The target is a DUF5133 domain-containing protein from unclassified Streptomyces.

Target sequence: MLHPTPGDLRAALSCYADAVIEDERHSTPDTVRRREDTAYTLCVMTGVNEVRQALHTADTLLRTGAPKVTTLPKGGRRSAPTRPKRTDTAAV

Starting binder sequence: SGLLVNLAAGIVKALHKDLDEEVRNNPGISQAELIEVASRRAEEYFKEMDEIAREHNAEDPEKQETLKLLIRIKAYLHADELMNQ

Structure prediction before any mutation:
């Protein structure tokens, strides 16, 4: 089991957002699969079983800078829960 | 349906530009301040998106809420990128 970093989560969110937009723009079997695969990855990374919960958690964490996404119940963070930021502990 | 997705894509690009300009014009901005700018600008774009959807009889509340969430996430990711370069 991997221990996701803040960068891993950001990449997964970006991939999911792109997959959704592509699937909504022009749905094909491939775009549906990609949307499902990226949703699954997000659920695994965030420790939830529904992608909308994962997105709301991510939205809150990104808006507040809180470390909750990287500290979701699985532990095993590399350093700070999120990357330490030069602003406040928003990287936390 | 195609209308909403096209609006969403345009909003993402507009927010990226707005955030780039905000950082350029205020190099000392904090991440919290930049996130607040992103959130406020997004809400303005969302009002326009909702109005356009209504005018074109293209309202889809579930899809609109999903796209808005994704738009906010992409804007916040961009803000984070700008603050970490």
């Amino acid at each position: 089991m991997l221990h996701p970093t803040p960068g891993d989560l950001r990449a997964a969110l970006s991939c999911y957002a792109d997959a959704v937009i592509e699937d909504e723009r022009h749905s094909t079997p491939d775009t549906v699969r990609r949307r499902e695969d990226t949703a699954y990855t997000l659920c695994v990374m965030t420790g939830v079983n529904e992608v909308r919960q994962a997105l709301h958690t991510a939205d809150t964490l990104l808006r507040t800078g809180a470390p909750k996404v990287t500290t979701l119940p699985k532990g095993g963070r590399r350093s700070a829960p999120t990357r330490p930021k030069r602003t406040d502990t928003a990287a936390v | 349906s195609g209308l909403l997705v096209n609006l969403a894509a345009g909003i993402v690009k507009a927010l990226h530009k707005d955030l780039d300009e905000e950082v350029r014009n205020n190099p000392g901005i904090s991440q919290a301040e930049l996130i607040e700018v992103a959130s406020r600008r997004a809400e303005e774009y969302f009002k326009e998106m909702d109005e356009i959807a209504r005018e074109h009889n293209a309202e889809d509340p579930e899809k609109q809420e999903t796209l808005k969430l994704l738009i906010r996430i992409k804007a916040y990711l961009h803000a984070d990128e700008l603050m970490n370069q």

All structures and binding effects here are predictions; none of these binders has been made or tested.

## Candidate 1: L69S and D80F

In helix 3 of the starting binder, the initial baseline, L69 rests against target L55, H56 and D59, while D80 forms a salt bridge with target R10. Together, L69S and D80F are predicted to be tolerated, and the baseline stands. S69 has no steady contact and F80 lies against R10, so either both changes matter little or they offset each other.

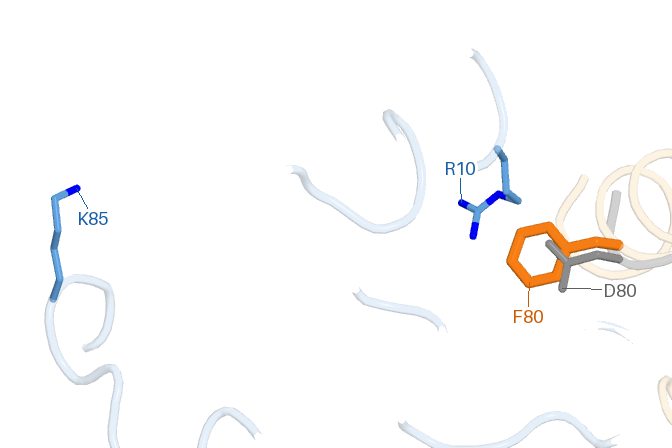
D80F beside target R10 and K85, with the old side chain gray, the new one orange and target residues blue. Each close-up shows one of several predicted models, with close polar atoms joined by dashes; the discussion ignores those that don't recur across predictions.

## Candidate 2: Y76G

Y76G removes a helix 3 ring that lies against target L62 and R63. Predicted binding is about the same, and the baseline is kept. The binder shifts, and contacts disappear at position 76 and elsewhere, which leaves the tolerance unexplained.

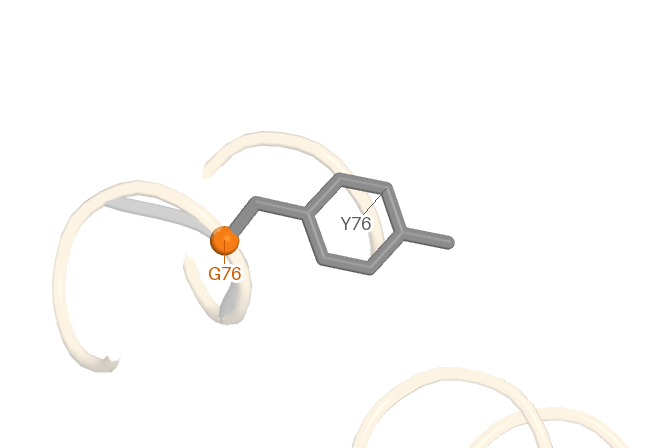
Y76G, with the old binder laid onto the new pose and no target residue near enough to draw.

## Candidate 3: V5L and I73V

V5L enlarges a helix 1 residue touching target E24 and R25, while I73V trims a helix 3 residue touching target L13, L55 and D59. The pair scores below the baseline. The binder cannot be placed reliably, and neither mutation can be blamed alone.

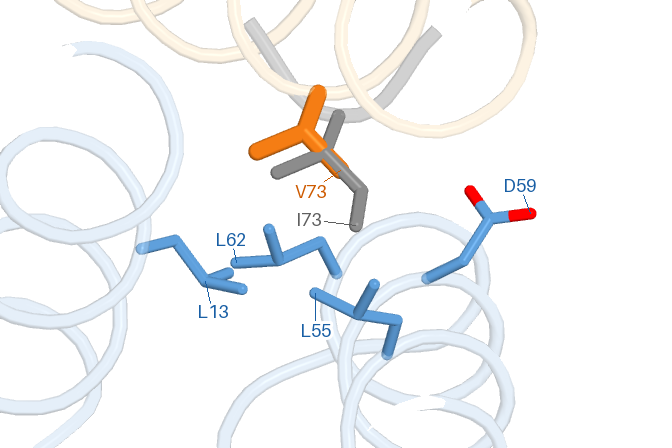
I73V with target L13, L55, D59 and L62.

## Candidate 4: T66L

T66L replaces a helix 3 threonine that hydrogen-bonds to target R52. The mutation is computed to be favorable and enters the baseline. L66 only grazes target V20, R35 and L55, so the gain may owe more to leucine's preference for helices than to packing.

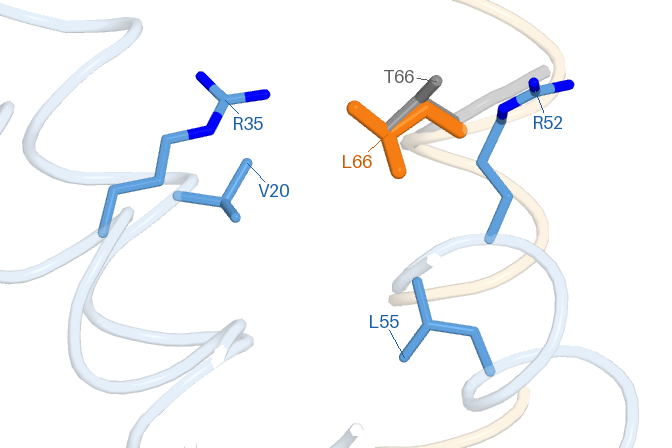
T66L with target V20, R35, R52 and L55.

## Candidate 5: L66I

L66I exchanges that leucine, in light contact with target V20, R35 and L55, for its isomer. Predicted binding is weaker. I66 still brushes V20 and R35 but misses L55. Isoleucine, like threonine, branches next to the backbone, which may suit this helical position less well.

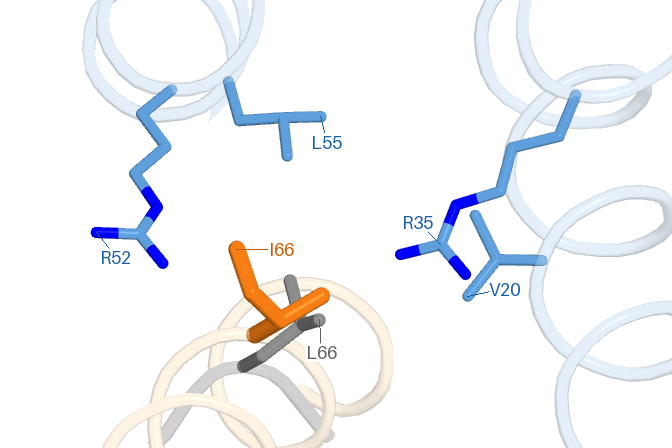
L66I with target V20, R35, R52 and L55.

## Candidate 6: L77R

Binder L77, in helix 3, sits against target R10, S14 and L62, and L77R gives it a positive charge. The change is predicted to be severely damaging. No reliable binding arrangement emerges; repulsion from R10 and loss of nonpolar packing are plausible causes.

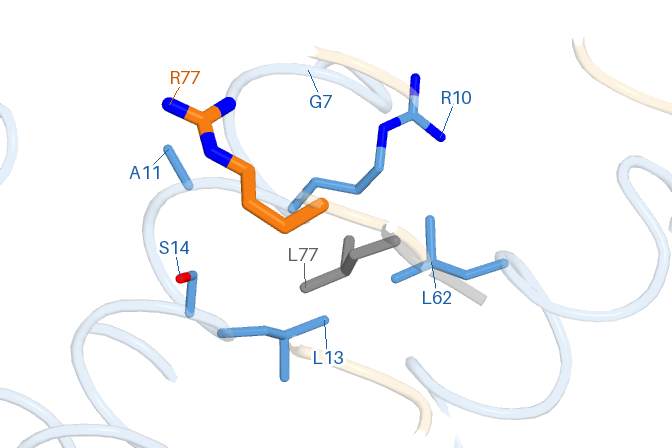
L77R with target G7, R10, A11, L13, S14 and L62.

## Candidate 7: L69M and Y76N

L69M alters the leucine against target L55, H56 and D59, and Y76N replaces the ring against target L62 and R63. This candidate scores below the baseline. M69 keeps only L55, while N76 hydrogen-bonds to D59. Binder R72 and I73 lose D59, and binder L70 loses L55. These wider losses may explain the decline, though the mutations' roles cannot be separated.

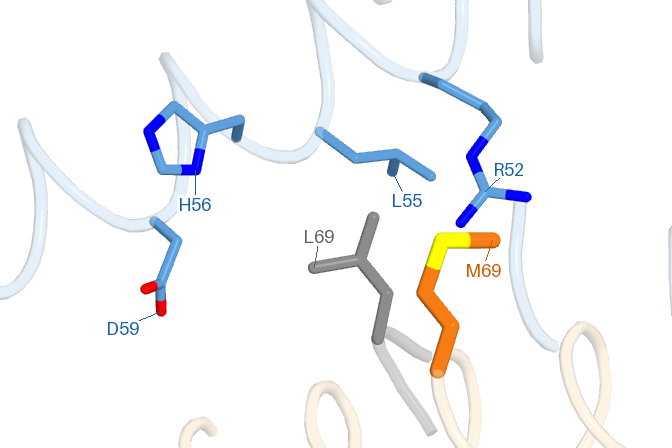
L69M with target R52, L55, H56 and D59.

## Candidate 8: K74N

K74N shortens a helix 3 lysine that touches target A17 and forms a salt bridge with target D18. It is predicted to diminish binding. N74 makes no lasting contact, probably because the neutral amide lacks both the reach and the charge to pair with D18.

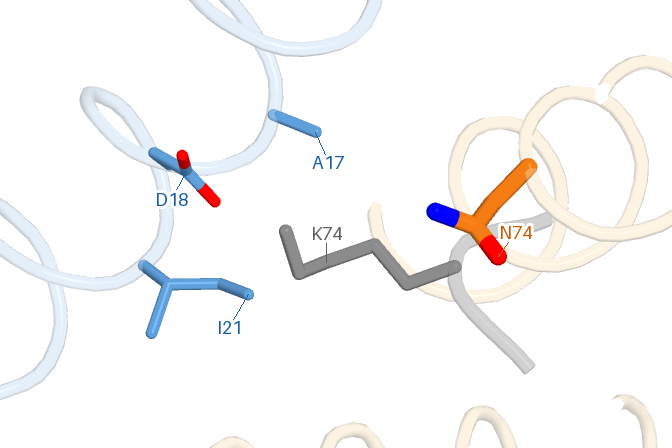
K74N with target A17, D18 and I21.

## Candidate 9: Y76R

Y76R puts arginine where the binder's tyrosine meets target L62 and R63. The mutation is computed to be unfavorable. R76 forms a salt bridge with target D59, contacts L62 and hydrogen-bonds to its backbone, but lies near the positive R63. That repulsion, with packing lost at binder I35, L69 and L70, may outweigh the new bonds.

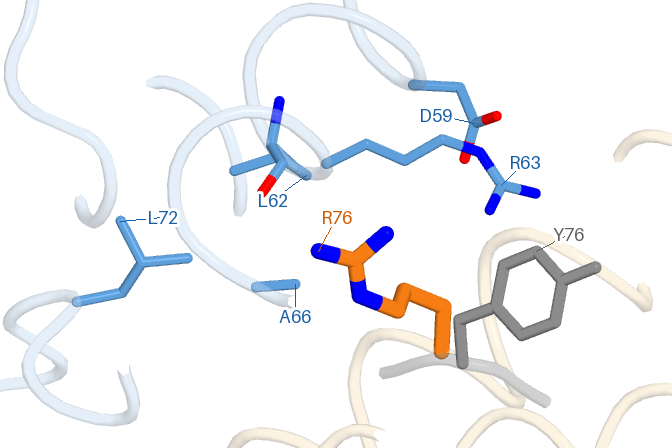
Y76R with target D59, L62, R63, A66 and L72.

## Candidate 10: V37I and D80E

V37I changes a helix 2 residue with no steady target contact, and D80E lengthens the acid that touches and pairs with target R10. Predicted binding is much stronger, and both mutations join the baseline. I37 stays off the interface, while E80 retains the salt bridge. Glutamate's extra reach may improve the pairing, although this candidate does not isolate it.

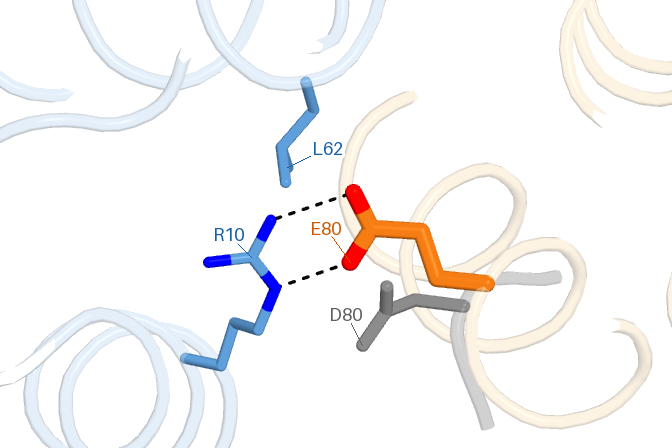
D80E with target R10 and L62.

## Candidate 11: Y76K

Y76K replaces the tyrosine, which in this baseline touches target L62. The candidate scores far below the baseline. K76 still meets L62, but binder R72 loses its salt bridge to target D59, and binder I35 leaves target R63. As with arginine, positive charge near R63 is a likely cause.

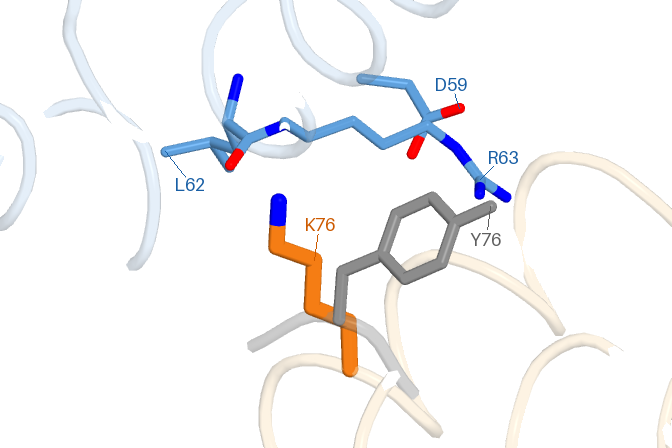
Y76K with target D59, L62 and R63.

## Candidate 12: V5G

V5G removes the helix 1 side chain that leans on target E24 and R25. It is predicted to boost binding greatly and is carried forward. G5 only skims target I21, E24 and R25, but binder A8 now meets I21. Binder K74 also gains a hydrogen bond to target S14, which binder L77 touches again. Removing bulk may let the binder settle closer.

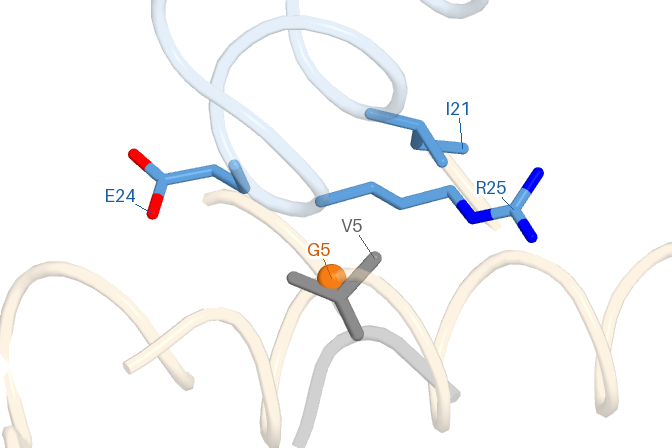
V5G with target I21, E24 and R25.

## Candidate 13: L77F

L77F substitutes an aromatic ring for the leucine against target R10, S14 and L62. The result is weaker predicted binding. F77 contacts target R10, L13 and L62 and makes a backbone hydrogen bond to R10, but binder K74 loses its bond to S14. The ring may be too bulky to preserve the neighboring fit.

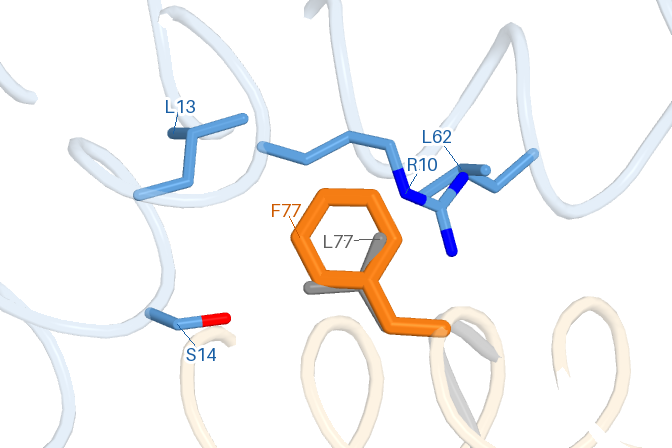
L77F with target R10, L13, S14 and L62, the old binder laid onto the new pose.

## Candidate 14: L77P

L77P places proline at the same helix 3 site, where leucine meets target R10, S14 and L62. This is computed to be highly unfavorable. P77 holds no steady contact, the binder shifts, and its I35, L66 and L69 lose contacts. Proline lacks a backbone amide hydrogen and probably distorts the helix.

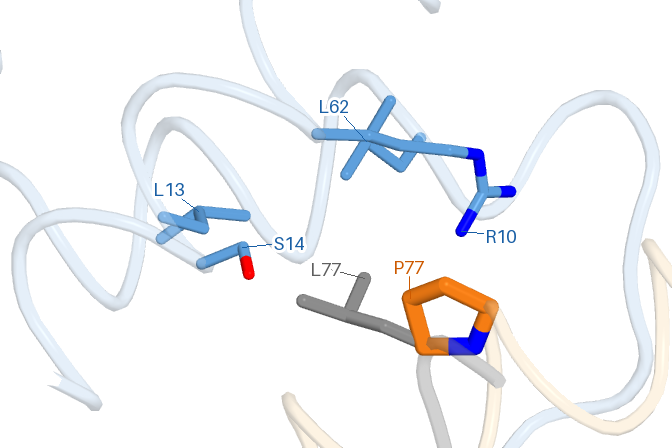
L77P with target R10, L13, S14 and L62.

## Candidate 15: H16F and I37V

H16F in helix 1 accompanies I37V, a reversion in helix 2; neither old residue steadily touches the target. Predicted binding is essentially unchanged, and the baseline keeps H16 and I37. Both new residues stay off the interface. Unless H16F masks a loss, this points to D80E as the source of candidate 10's gain.

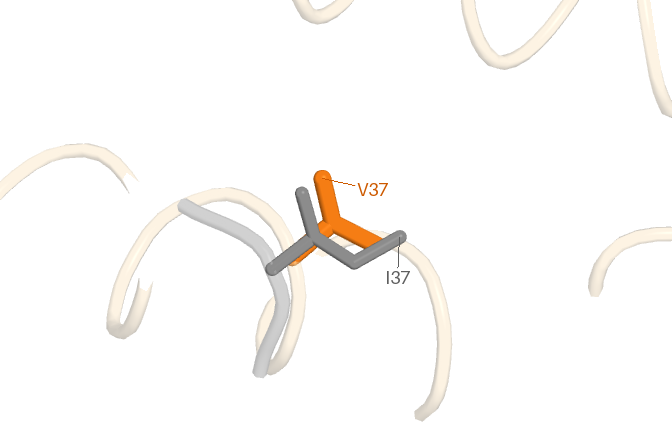
I37V, with no target residue near enough to draw.

## Candidate 16: A53V and L69A

A53V alters a helix 2 residue without steady target contact, and L69A truncates the leucine against target L55, H56 and D59. The pair scores about level with the baseline and is not adopted. Neither new residue engages the target, although binder L67 gains contact with target E24. As in candidate 1, L69's packing appears dispensable.

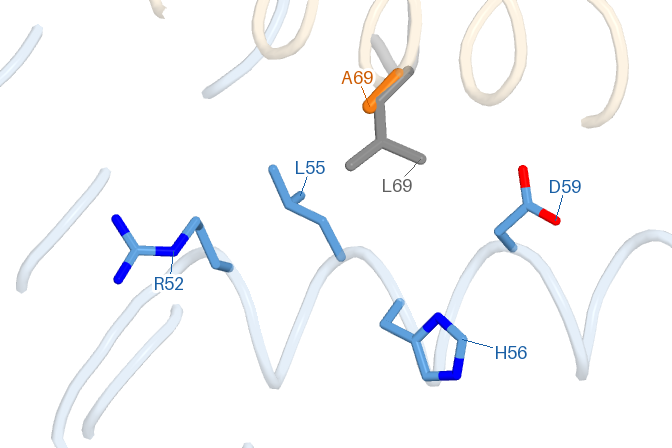
L69A with target R52, L55, H56 and D59.

## Candidate 17: D20E and Q64M

D20E in helix 1 and Q64M in helix 3 change binder residues that have no stable target partner. They are predicted to be tolerated, and the baseline stays. Neither replacement gains a partner, which probably explains the neutral result.

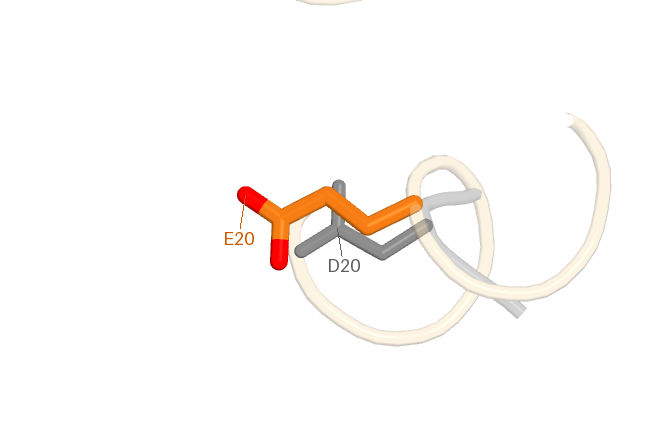
D20E, with no target residue within drawing range.

## Candidate 18: Q64M

Q64M alone swaps that polar glutamine, which lacks steady target contact, for nonpolar methionine. It is computed to be neutral and is not retained. M64 remains off the interface, and comparison with candidate 17 suggests that D20E also has little effect.

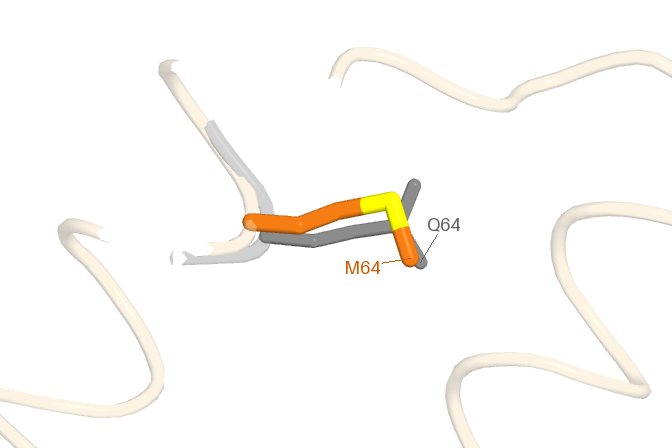
Q64M, with no target residue close enough to show.

## The best design and what the target favors

The best design is candidate 12, which carries V5G, V37I, T66L and D80E. It scores far above the start, and its interface is predicted with confidence.

Final sequence: SGLLGNLAAGIVKALHKDLDEEVRNNPGISQAELIEIASRRAEEYFKEMDEIAREHNAEDPEKQELLKLLIRIKAYLHAEELMNQ

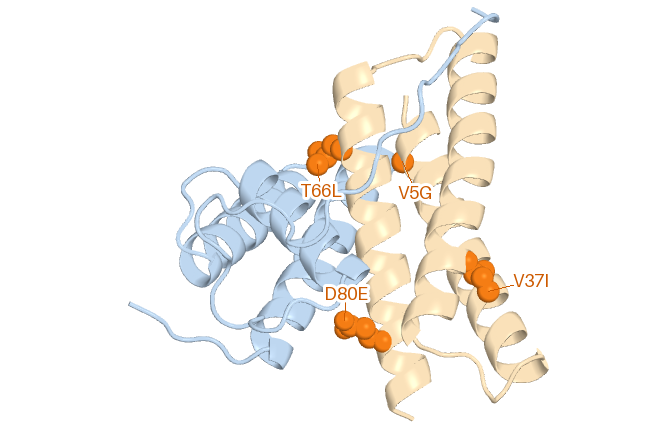
The final complex, with the target pale blue, the binder pale orange and side chains that differ from the start as orange spheres.

Binder helix 3 carries most of the modelled interface. Its nonpolar L70 and I73 cover target Y16, A17, V20, L55 and D59, while L77 meets target R10, S14 and L62. Around them, binder K63, R72, K74 and E80 pair with the opposite charges of target E24, D59, D18 and R10, respectively. Binder N6, A8 and A9 add contacts around target I21 and R25, and binder I35 meets target R63.

In the binder, the predictions favor glycine at position 5, leucine over threonine or isoleucine at 66, lysine over asparagine at 74, leucine at 77 and probably glutamate at 80. They disfavor positive charge at 76, and arginine, proline or, less severely, phenylalanine at 77. Contact alone does not make a side chain essential: small residues appear tolerated at 69 and 76, and removing the side chain at 5 gives a large predicted gain.